Side-chain changes at an antibody interface with a PadR family regulator

The target is a PadR family transcriptional regulator from Bacillota: MAKKETSEKRSGTPASMKESLKKATTEMLVLCMLRQRPMYTYEMMQAIEKMSEGVLIFNTLYLAIYRLQNNGYIQEADKVLSPDNRVRVYFSVTEEGNRYFEDIKKEYQLITSVIDGILSQDGKMLEEEDS

The starting binder is an antibody Fv: VH: EVKLEESGGGLVQPGGSMKLSCAASGFEFSDLFMDWVRQSPEKGLEWVAEIQSKSFDYAIHYAESVKGRFTVSRDDSKSSVYLQMNSLRAEDTGIYYCSGPAGFYWGQGTLVTVSA VL: QVVLTQSPGIMSASPGEKVTITCSASSSVQNFYWFQQKPGTSPKLWIYSASKLASGVPARFRGSGSGTSYSLTISRMEAEDAATYYCQQRWISPKTFGGGTKLEIK

A model of the two together, with the target as the first chain:
């Protein structure tokens, strides 16, 4: 049932770092998907999982969609009955959502470039201090 | 630590068959897509196949050069990917690697030689 | 399928020289990768997302490009950089590789 790993450590692991990065980037990834075309929630989750080759799996996008919708960055575009008679709500990005996406993408690129820069100094800062 | 380890290579005659294995450890194997890539002096690196996760019904894609002759499979309970190679040809000779995800990890490779 | 054409196929460089390897794609692509391989070893991811250095890659390496034109640059060649370099696109199936560039030290 539960794996031995899940009963041990929940923070301070590579898995916990991955979950934190997923949370921090969820809205940006949702907007990225919806800028391609209107999608419903499961479709967005599958697209992200497929494009990441299984590295990024989201079990739910509810909070991200809720916040994006409340802020006017996405809207309901259509409702369609699925082949299994479930209602699918399609979302699309608003004009404000497109501007927000560009803003947060720019912020993400700045932050990750600075982080990559710091990480590239691993081992070199000690080398310079020794000399 | 992520590890990929291929096995099952060797010498085989043209028209023969061979099954390669790739054992994975150090990550959540069942969630991940996996690739087979081969290498020869003549063609360099050549992507062979991809097998997707259970979430995508284990969908498989093949390079045109191997379609119909090679079959990829996986066993998530053993964290393993397999490549069944049938109707082998001299041009299939090379080192076969398993790789994933997104090309970040590679095994050591296993040599397949198809020669009369 | 997308064809990746690497240039040159083989080149030599003296220590300290700037090295540039190019890879052109037959159509516009993204998810562009570079791998380094030394004889008797597996390929190693060297550059991902066109310009991001993999763990342990020296800062003298740089990746650049977009669309159909990509390059890998070494600002100052060192002996340990002698290897074969492969580009790969992972945007469109099949996930094609370039033909490789063998970089030798003079």

The site comprises target Q46, E49, K50, M51, S52, T112 and D116 in helices, and target E53, G54, V55 and I57 in loops. Numbering is sequential along each chain and follows no antibody convention. Structures and outcomes alike are computed, so prediction rather than experiment decides how each mutant ranks. Each is compared with the reference, the best design so far, which is initially the starting binder.

The first mutant changes heavy-chain L to E at position 32 and F to L at position 33. L32 rests on target G54 and V55, while F33 lies against target K50 and E53 and shares a backbone hydrogen bond with the latter. The predicted effect is strongly negative, and no reliable binding mode emerges. An acid near target E53 or the loss of the ring could be responsible.

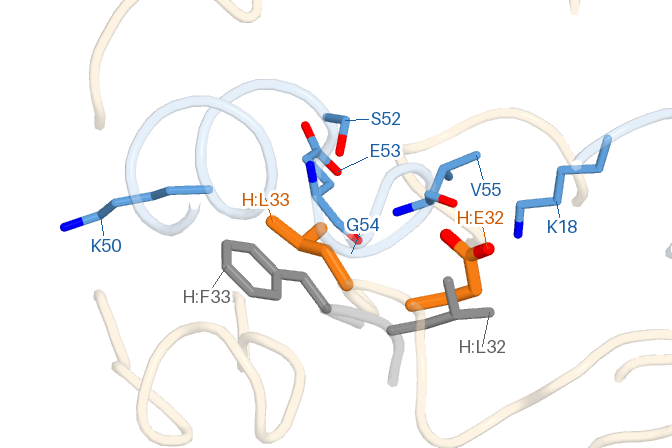
Heavy-chain L to E at 32 and F to L at 33 are overlaid on the reference pose, with old side chains gray, new ones orange and target residues, including K50, E53 and V55, blue. Here and below, any dashes link polar atoms that lie close in one sampled model; the description keeps to bonds found in a majority of the models.

The next mutant changes heavy-chain L to Y at position 32, F to L at position 56 and P to A at position 101. L32 contacts target G54 and V55, F56 spans target Q46, E49 and K50, and P101 meets target V55. It ranks far worse and cannot be placed with confidence. Leucine may cover the helix less well than a ring, although the changes cannot be separated.

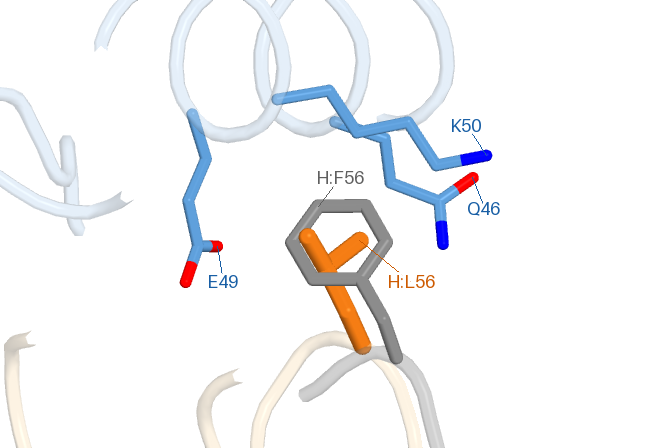
Heavy-chain F to L at 56 appears beside target Q46, E49 and K50.

Heavy-chain F to N at position 56 is then paired with light-chain R to L at position 90. F56 lies along the target helix, and R90 forms a salt bridge with target E53. The modelled interaction gets much weaker. No dependable pose remains, plausibly because a packing surface and a charge pair disappear together.

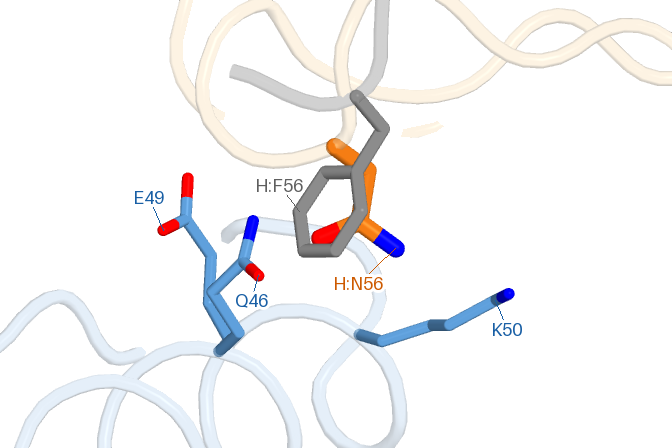
Heavy-chain F to N at 56 is overlaid on the reference pose near target Q46, E49 and K50.

Another mutant combines heavy-chain L to F at position 32 and P to I at position 101 with light-chain N to F at position 31. L32 touches target G54 and V55, P101 touches target V55, and N31 has no consistent partner. The predicted effect is positive, and this becomes the reference. F32 keeps both contacts, I101 only grazes target V55, and light-chain F31 reaches target M51. Heavy-chain A102 trades its backbone hydrogen bond to target E53 for packing, while heavy-chain E50 now lies near that like charge. The new nonpolar contact with methionine may explain the gain, but no change is isolated.

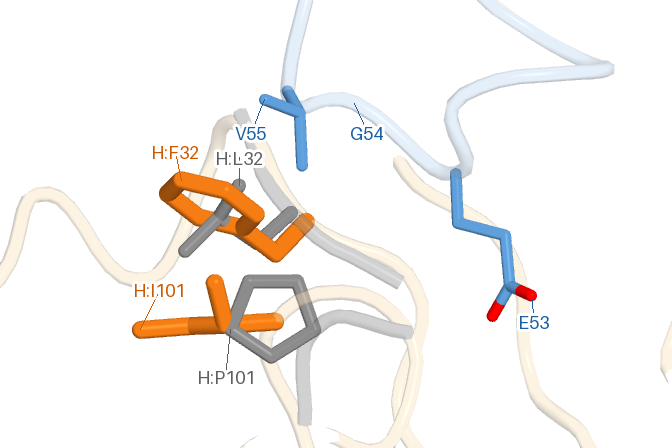
Heavy-chain L to F at 32 and P to I at 101 appear with target E53, G54 and V55.

On this background come heavy-chain F to D at position 33 and F to Y at position 56, with light-chain W to L at position 91. F33 contacts target K50 and E53, F56 covers the helix, and W91 rests on target M51. The mutant ranks far worse, with no trustworthy pose. Aspartate beside target E53 is one likely liability.

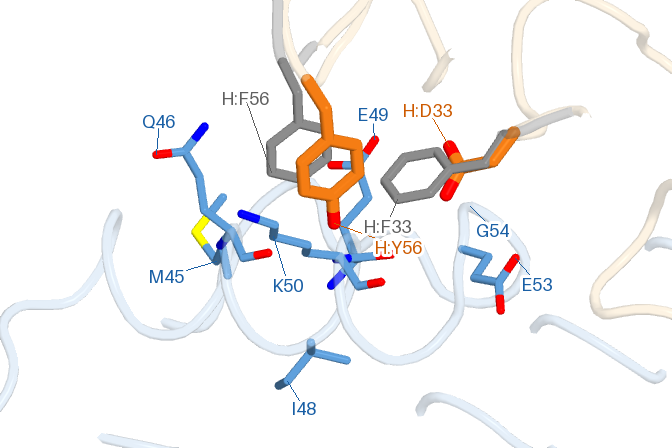
Heavy-chain F to D at 33 and F to Y at 56 are overlaid on the reference pose near target Q46, E49, K50 and E53.

Heavy-chain F to L at position 33 and F to Y at position 56 next accompany light-chain R to Q at position 90. Both rings touch target K50, and R90 pairs with target E53. The predicted effect is strongly negative, and the binder's placement becomes uncertain. Glutamine cannot replace arginine's charge, which may compound any lost packing.

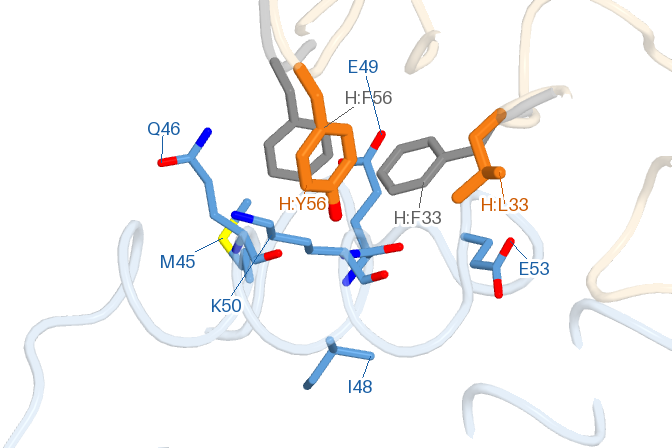
Heavy-chain F to L at 33 and F to Y at 56 are overlaid on the reference pose near target Q46, E49, K50 and E53.

The following mutant changes heavy-chain F to H at position 33 and Q to D at position 52. F33 sits against target K50 and E53, whereas Q52 only brushes that lysine. The modelled interaction gets far weaker, leaving no reliable geometry. Histidine may be too polar here, or aspartate may suit this acid-rich site poorly.

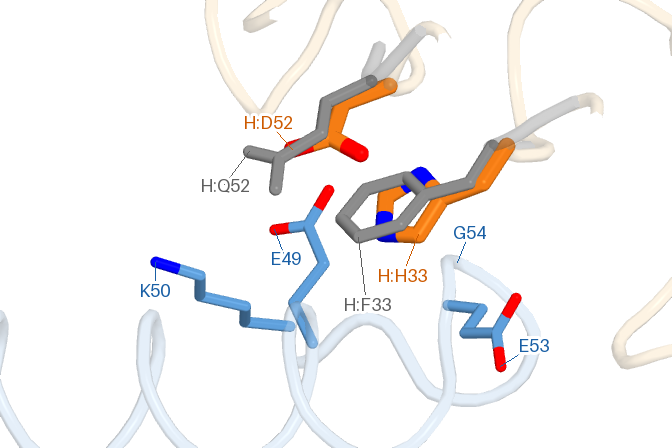
Heavy-chain F to H at 33 and Q to D at 52 are overlaid on the reference pose near target E49, K50 and E53.

A single change, heavy-chain Q to R at position 52, replaces the same glancing contact with target K50. This mutant ranks worse. R52 places a positive charge near that lysine, and the salt bridge between light-chain K52 and target D116 is lost. Local repulsion may shift the binder enough to disturb the other pair.

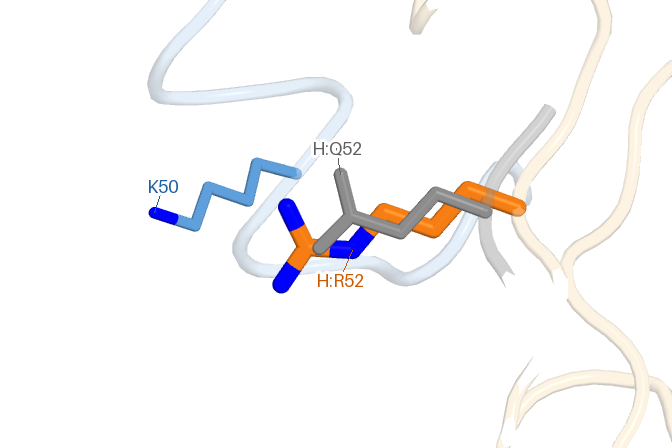
Heavy-chain Q to R at 52 appears beside target K50.

Light-chain Q to S at position 30 alters a CDR-L1 residue with no persistent target contact. The modelled interaction gets stronger, and S30 is carried forward. Serine has no steady partner either, although heavy-chain E50 no longer lies close to target E53. Reduced repulsion might help, but the contacts do not explain how serine would bring it about.

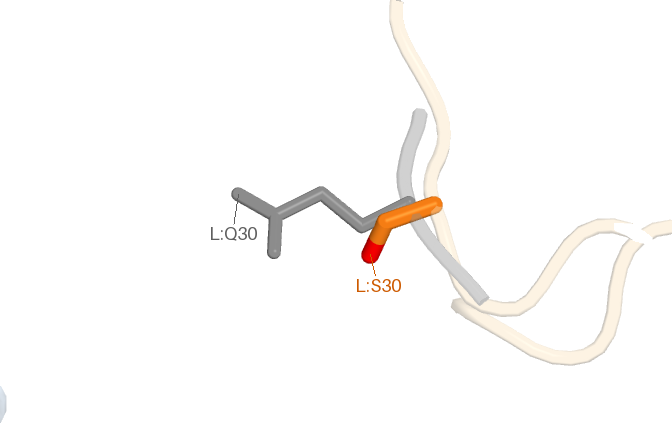
Light-chain Q to S at 30 is shown with no target residue near enough to draw.

Light-chain R to Y at position 90 replaces one of the salt-bridge partners of target E53. The mutant ranks far worse and has no convincing pose. Because this change stands alone, it shows that the prediction depends on R90, probably for its charge, though tyrosine's shape may also fit badly.

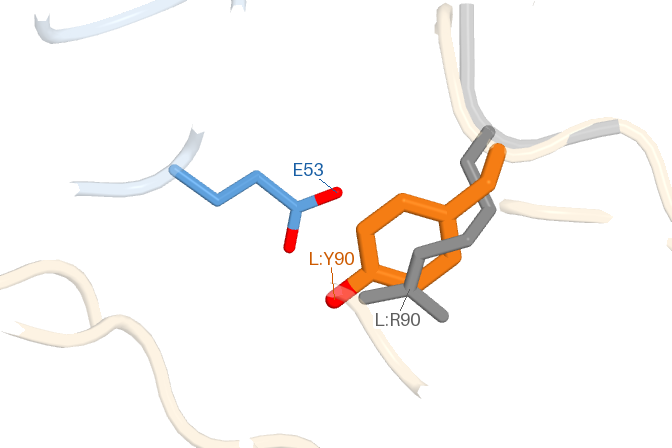
Light-chain R to Y at 90 is overlaid on the reference pose beside target E53.

Heavy-chain F to Y at position 33 is combined with S to T at position 55 of the same chain. F33 contacts target K50 and E53, and S55 hydrogen-bonds to target E49. The predicted effect is strongly negative, with no well-defined complex. The additions are only a hydroxyl and a methyl, suggesting little spare room at one or both positions.

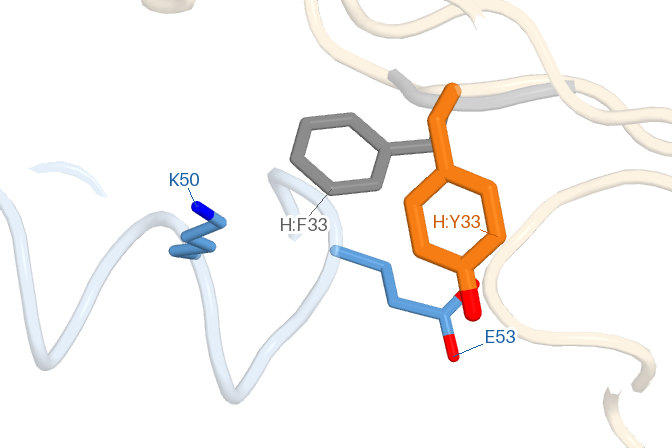
Heavy-chain F to Y at 33 is overlaid on the reference pose near target K50 and E53.

The next changes are heavy-chain D to L at position 31 and F to K at position 56, with light-chain K to N at position 95. D31 touches target I57, F56 covers the helix, and K95 forms a salt bridge with target E53. The modelled interaction gets much weaker, and the pose is unresolved. Lysine near target K50 and the loss of a charge pair are both plausible causes.

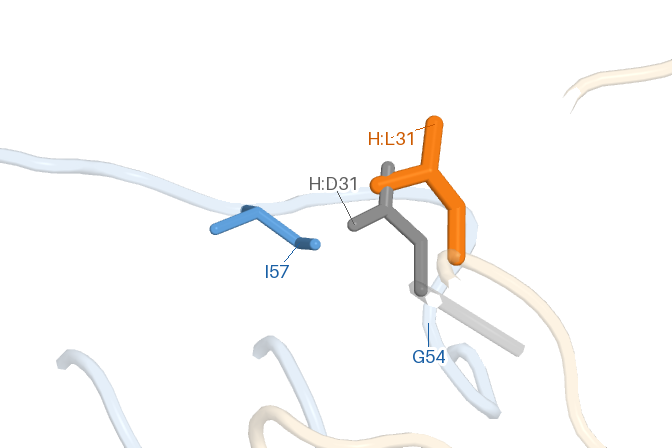
Heavy-chain D to L at 31 is overlaid on the reference pose near target G54 and I57.

Heavy-chain A to V at position 102 and light-chain F to W at position 31 enlarge residues touching target E53 and M51, respectively. The predicted effect is negative. Both contacts persist and V102 also reaches target V55, but heavy-chain E50 again approaches target E53. The added bulk may force a less favorable fit despite the extra contact.

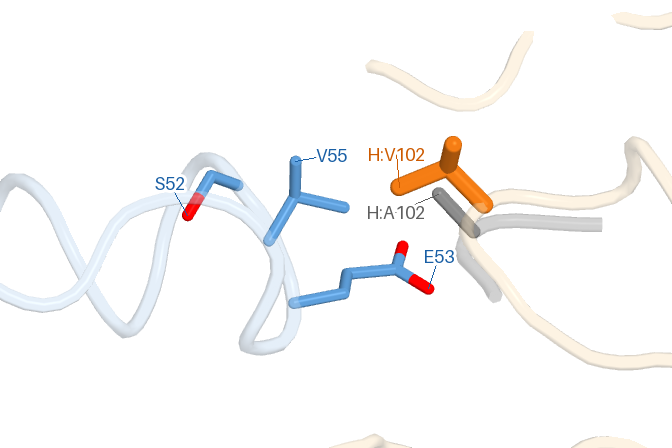
Heavy-chain A to V at 102 appears with target S52, E53 and V55.

Heavy-chain F to I at position 32 is paired with light-chain W to F at position 91. F32 lies on target G54 and V55, and W91 on target M51. The mutant ranks better and becomes the reference. I32 retains both contacts, while F91 has no steady partner. Smaller side chains may settle more easily, but the contacts alone do not explain the gain.

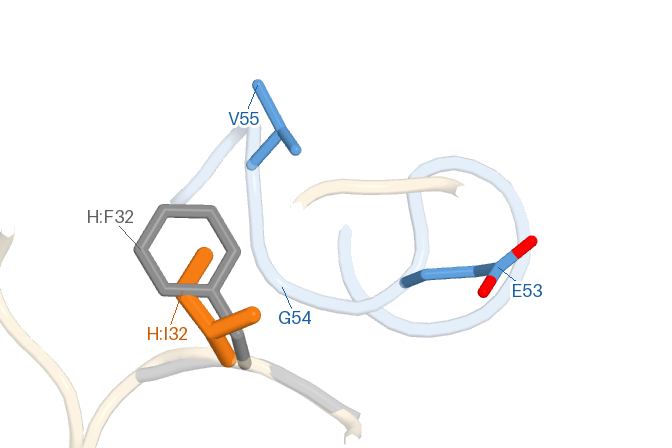
Heavy-chain F to I at 32 appears with target E53, G54 and V55.

A further mutant changes heavy-chain I to G at position 32 and D to N at position 35. I32 covers target G54 and V55, and D35 sits near the like charge of target E53. The modelled interaction gets weaker. Both new residues merely skim target E53, so lost packing probably outweighs any relief from neutralizing the acid.

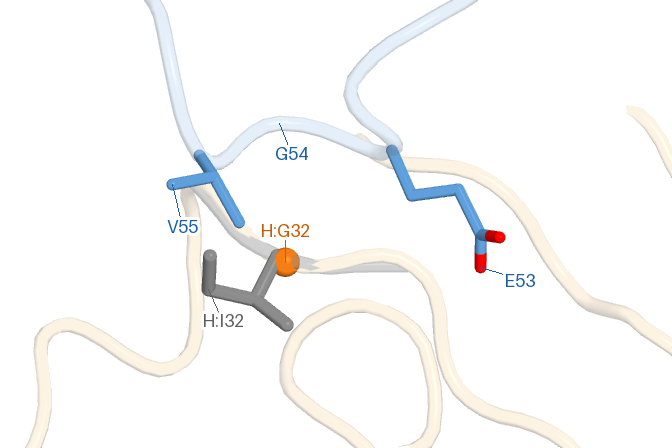
Heavy-chain I to G at 32 appears with target E53, G54 and V55.

Heavy-chain F to D at position 33 and F to R at position 56 come with light-chain K to Y at position 95. The two rings contact target K50, and K95 pairs with target E53. This mutant ranks far worse, without a credible pose. Each new charge would lie near a like charge on the target, which may add to the cost of removing a salt bridge.

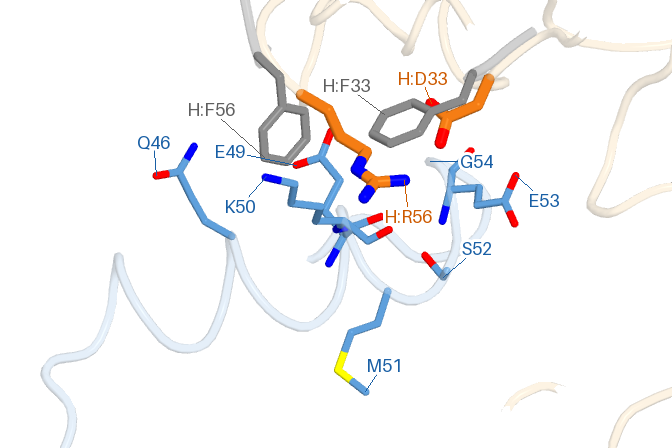
Heavy-chain F to D at 33 and F to R at 56 are overlaid on the reference pose near target E49, K50 and E53.

Another mutant changes heavy-chain I to V at position 32, F to Y at position 33 and S to A at position 53. I32 touches target G54 and V55, F33 meets target K50 and E53, and S53 grazes target E49. The predicted effect is strongly negative, and placement is unreliable. Y33 recurs from an earlier unfavorable mutant, making it a suspect without isolating it.

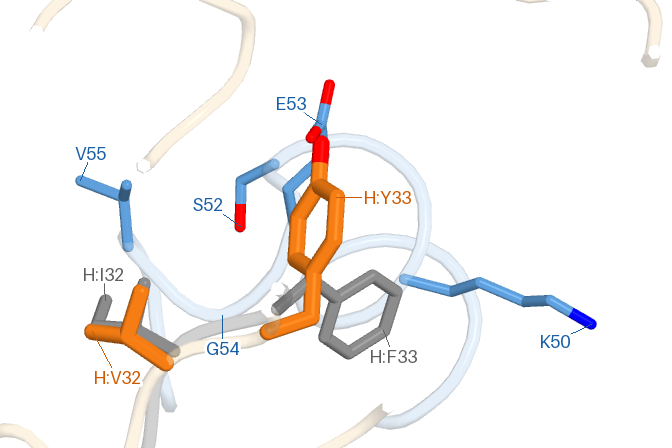
Heavy-chain I to V at 32 and F to Y at 33 are overlaid on the reference pose near target K50, E53, G54 and V55.

The best design overall carries heavy-chain I32 and I101 with light-chain S30, F31 and F91. It ranks far better than the start and has a confidently predicted interface.

Its sequence is: VH: EVKLEESGGGLVQPGGSMKLSCAASGFEFSDIFMDWVRQSPEKGLEWVAEIQSKSFDYAIHYAESVKGRFTVSRDDSKSSVYLQMNSLRAEDTGIYYCSGIAGFYWGQGTLVTVSA VL: QVVLTQSPGIMSASPGEKVTITCSASSSVSFFYWFQQKPGTSPKLWIYSASKLASGVPARFRGSGSGTSYSLTISRMEAEDAATYYCQQRFISPKTFGGGTKLEIK

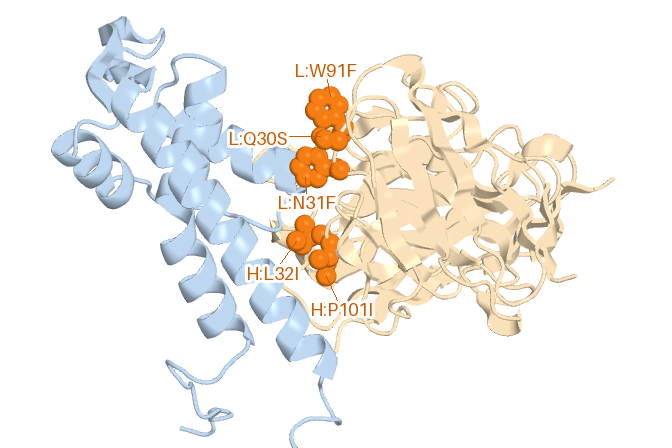
The final complex shows the target in pale blue and the binder in pale orange, with side chains that differ from the start as orange spheres.

The predictions favor a binder that meets target E53 with positive charges at light-chain R90 and K95, and covers the surface around target K50 with phenylalanines at heavy-chain positions 33 and 56. Every mutant altering one of these ranks far worse, although only R90 is changed alone. They also favor a substantial nonpolar residue such as isoleucine at heavy-chain 32 over target G54 and V55, phenylalanine at light-chain 31 against target M51, and a small alanine at heavy-chain 102, all on evidence from combined changes. Heavy-chain D31 on target I57, heavy-chain S55 bonded to target E49 and light-chain K52 paired with target D116 complete the modelled interface. The predictions argue against replacing either heavy-chain ring, even with tyrosine, against new positive charge near target K50 or negative charge near target E53, and against adding bulk merely to gain contact.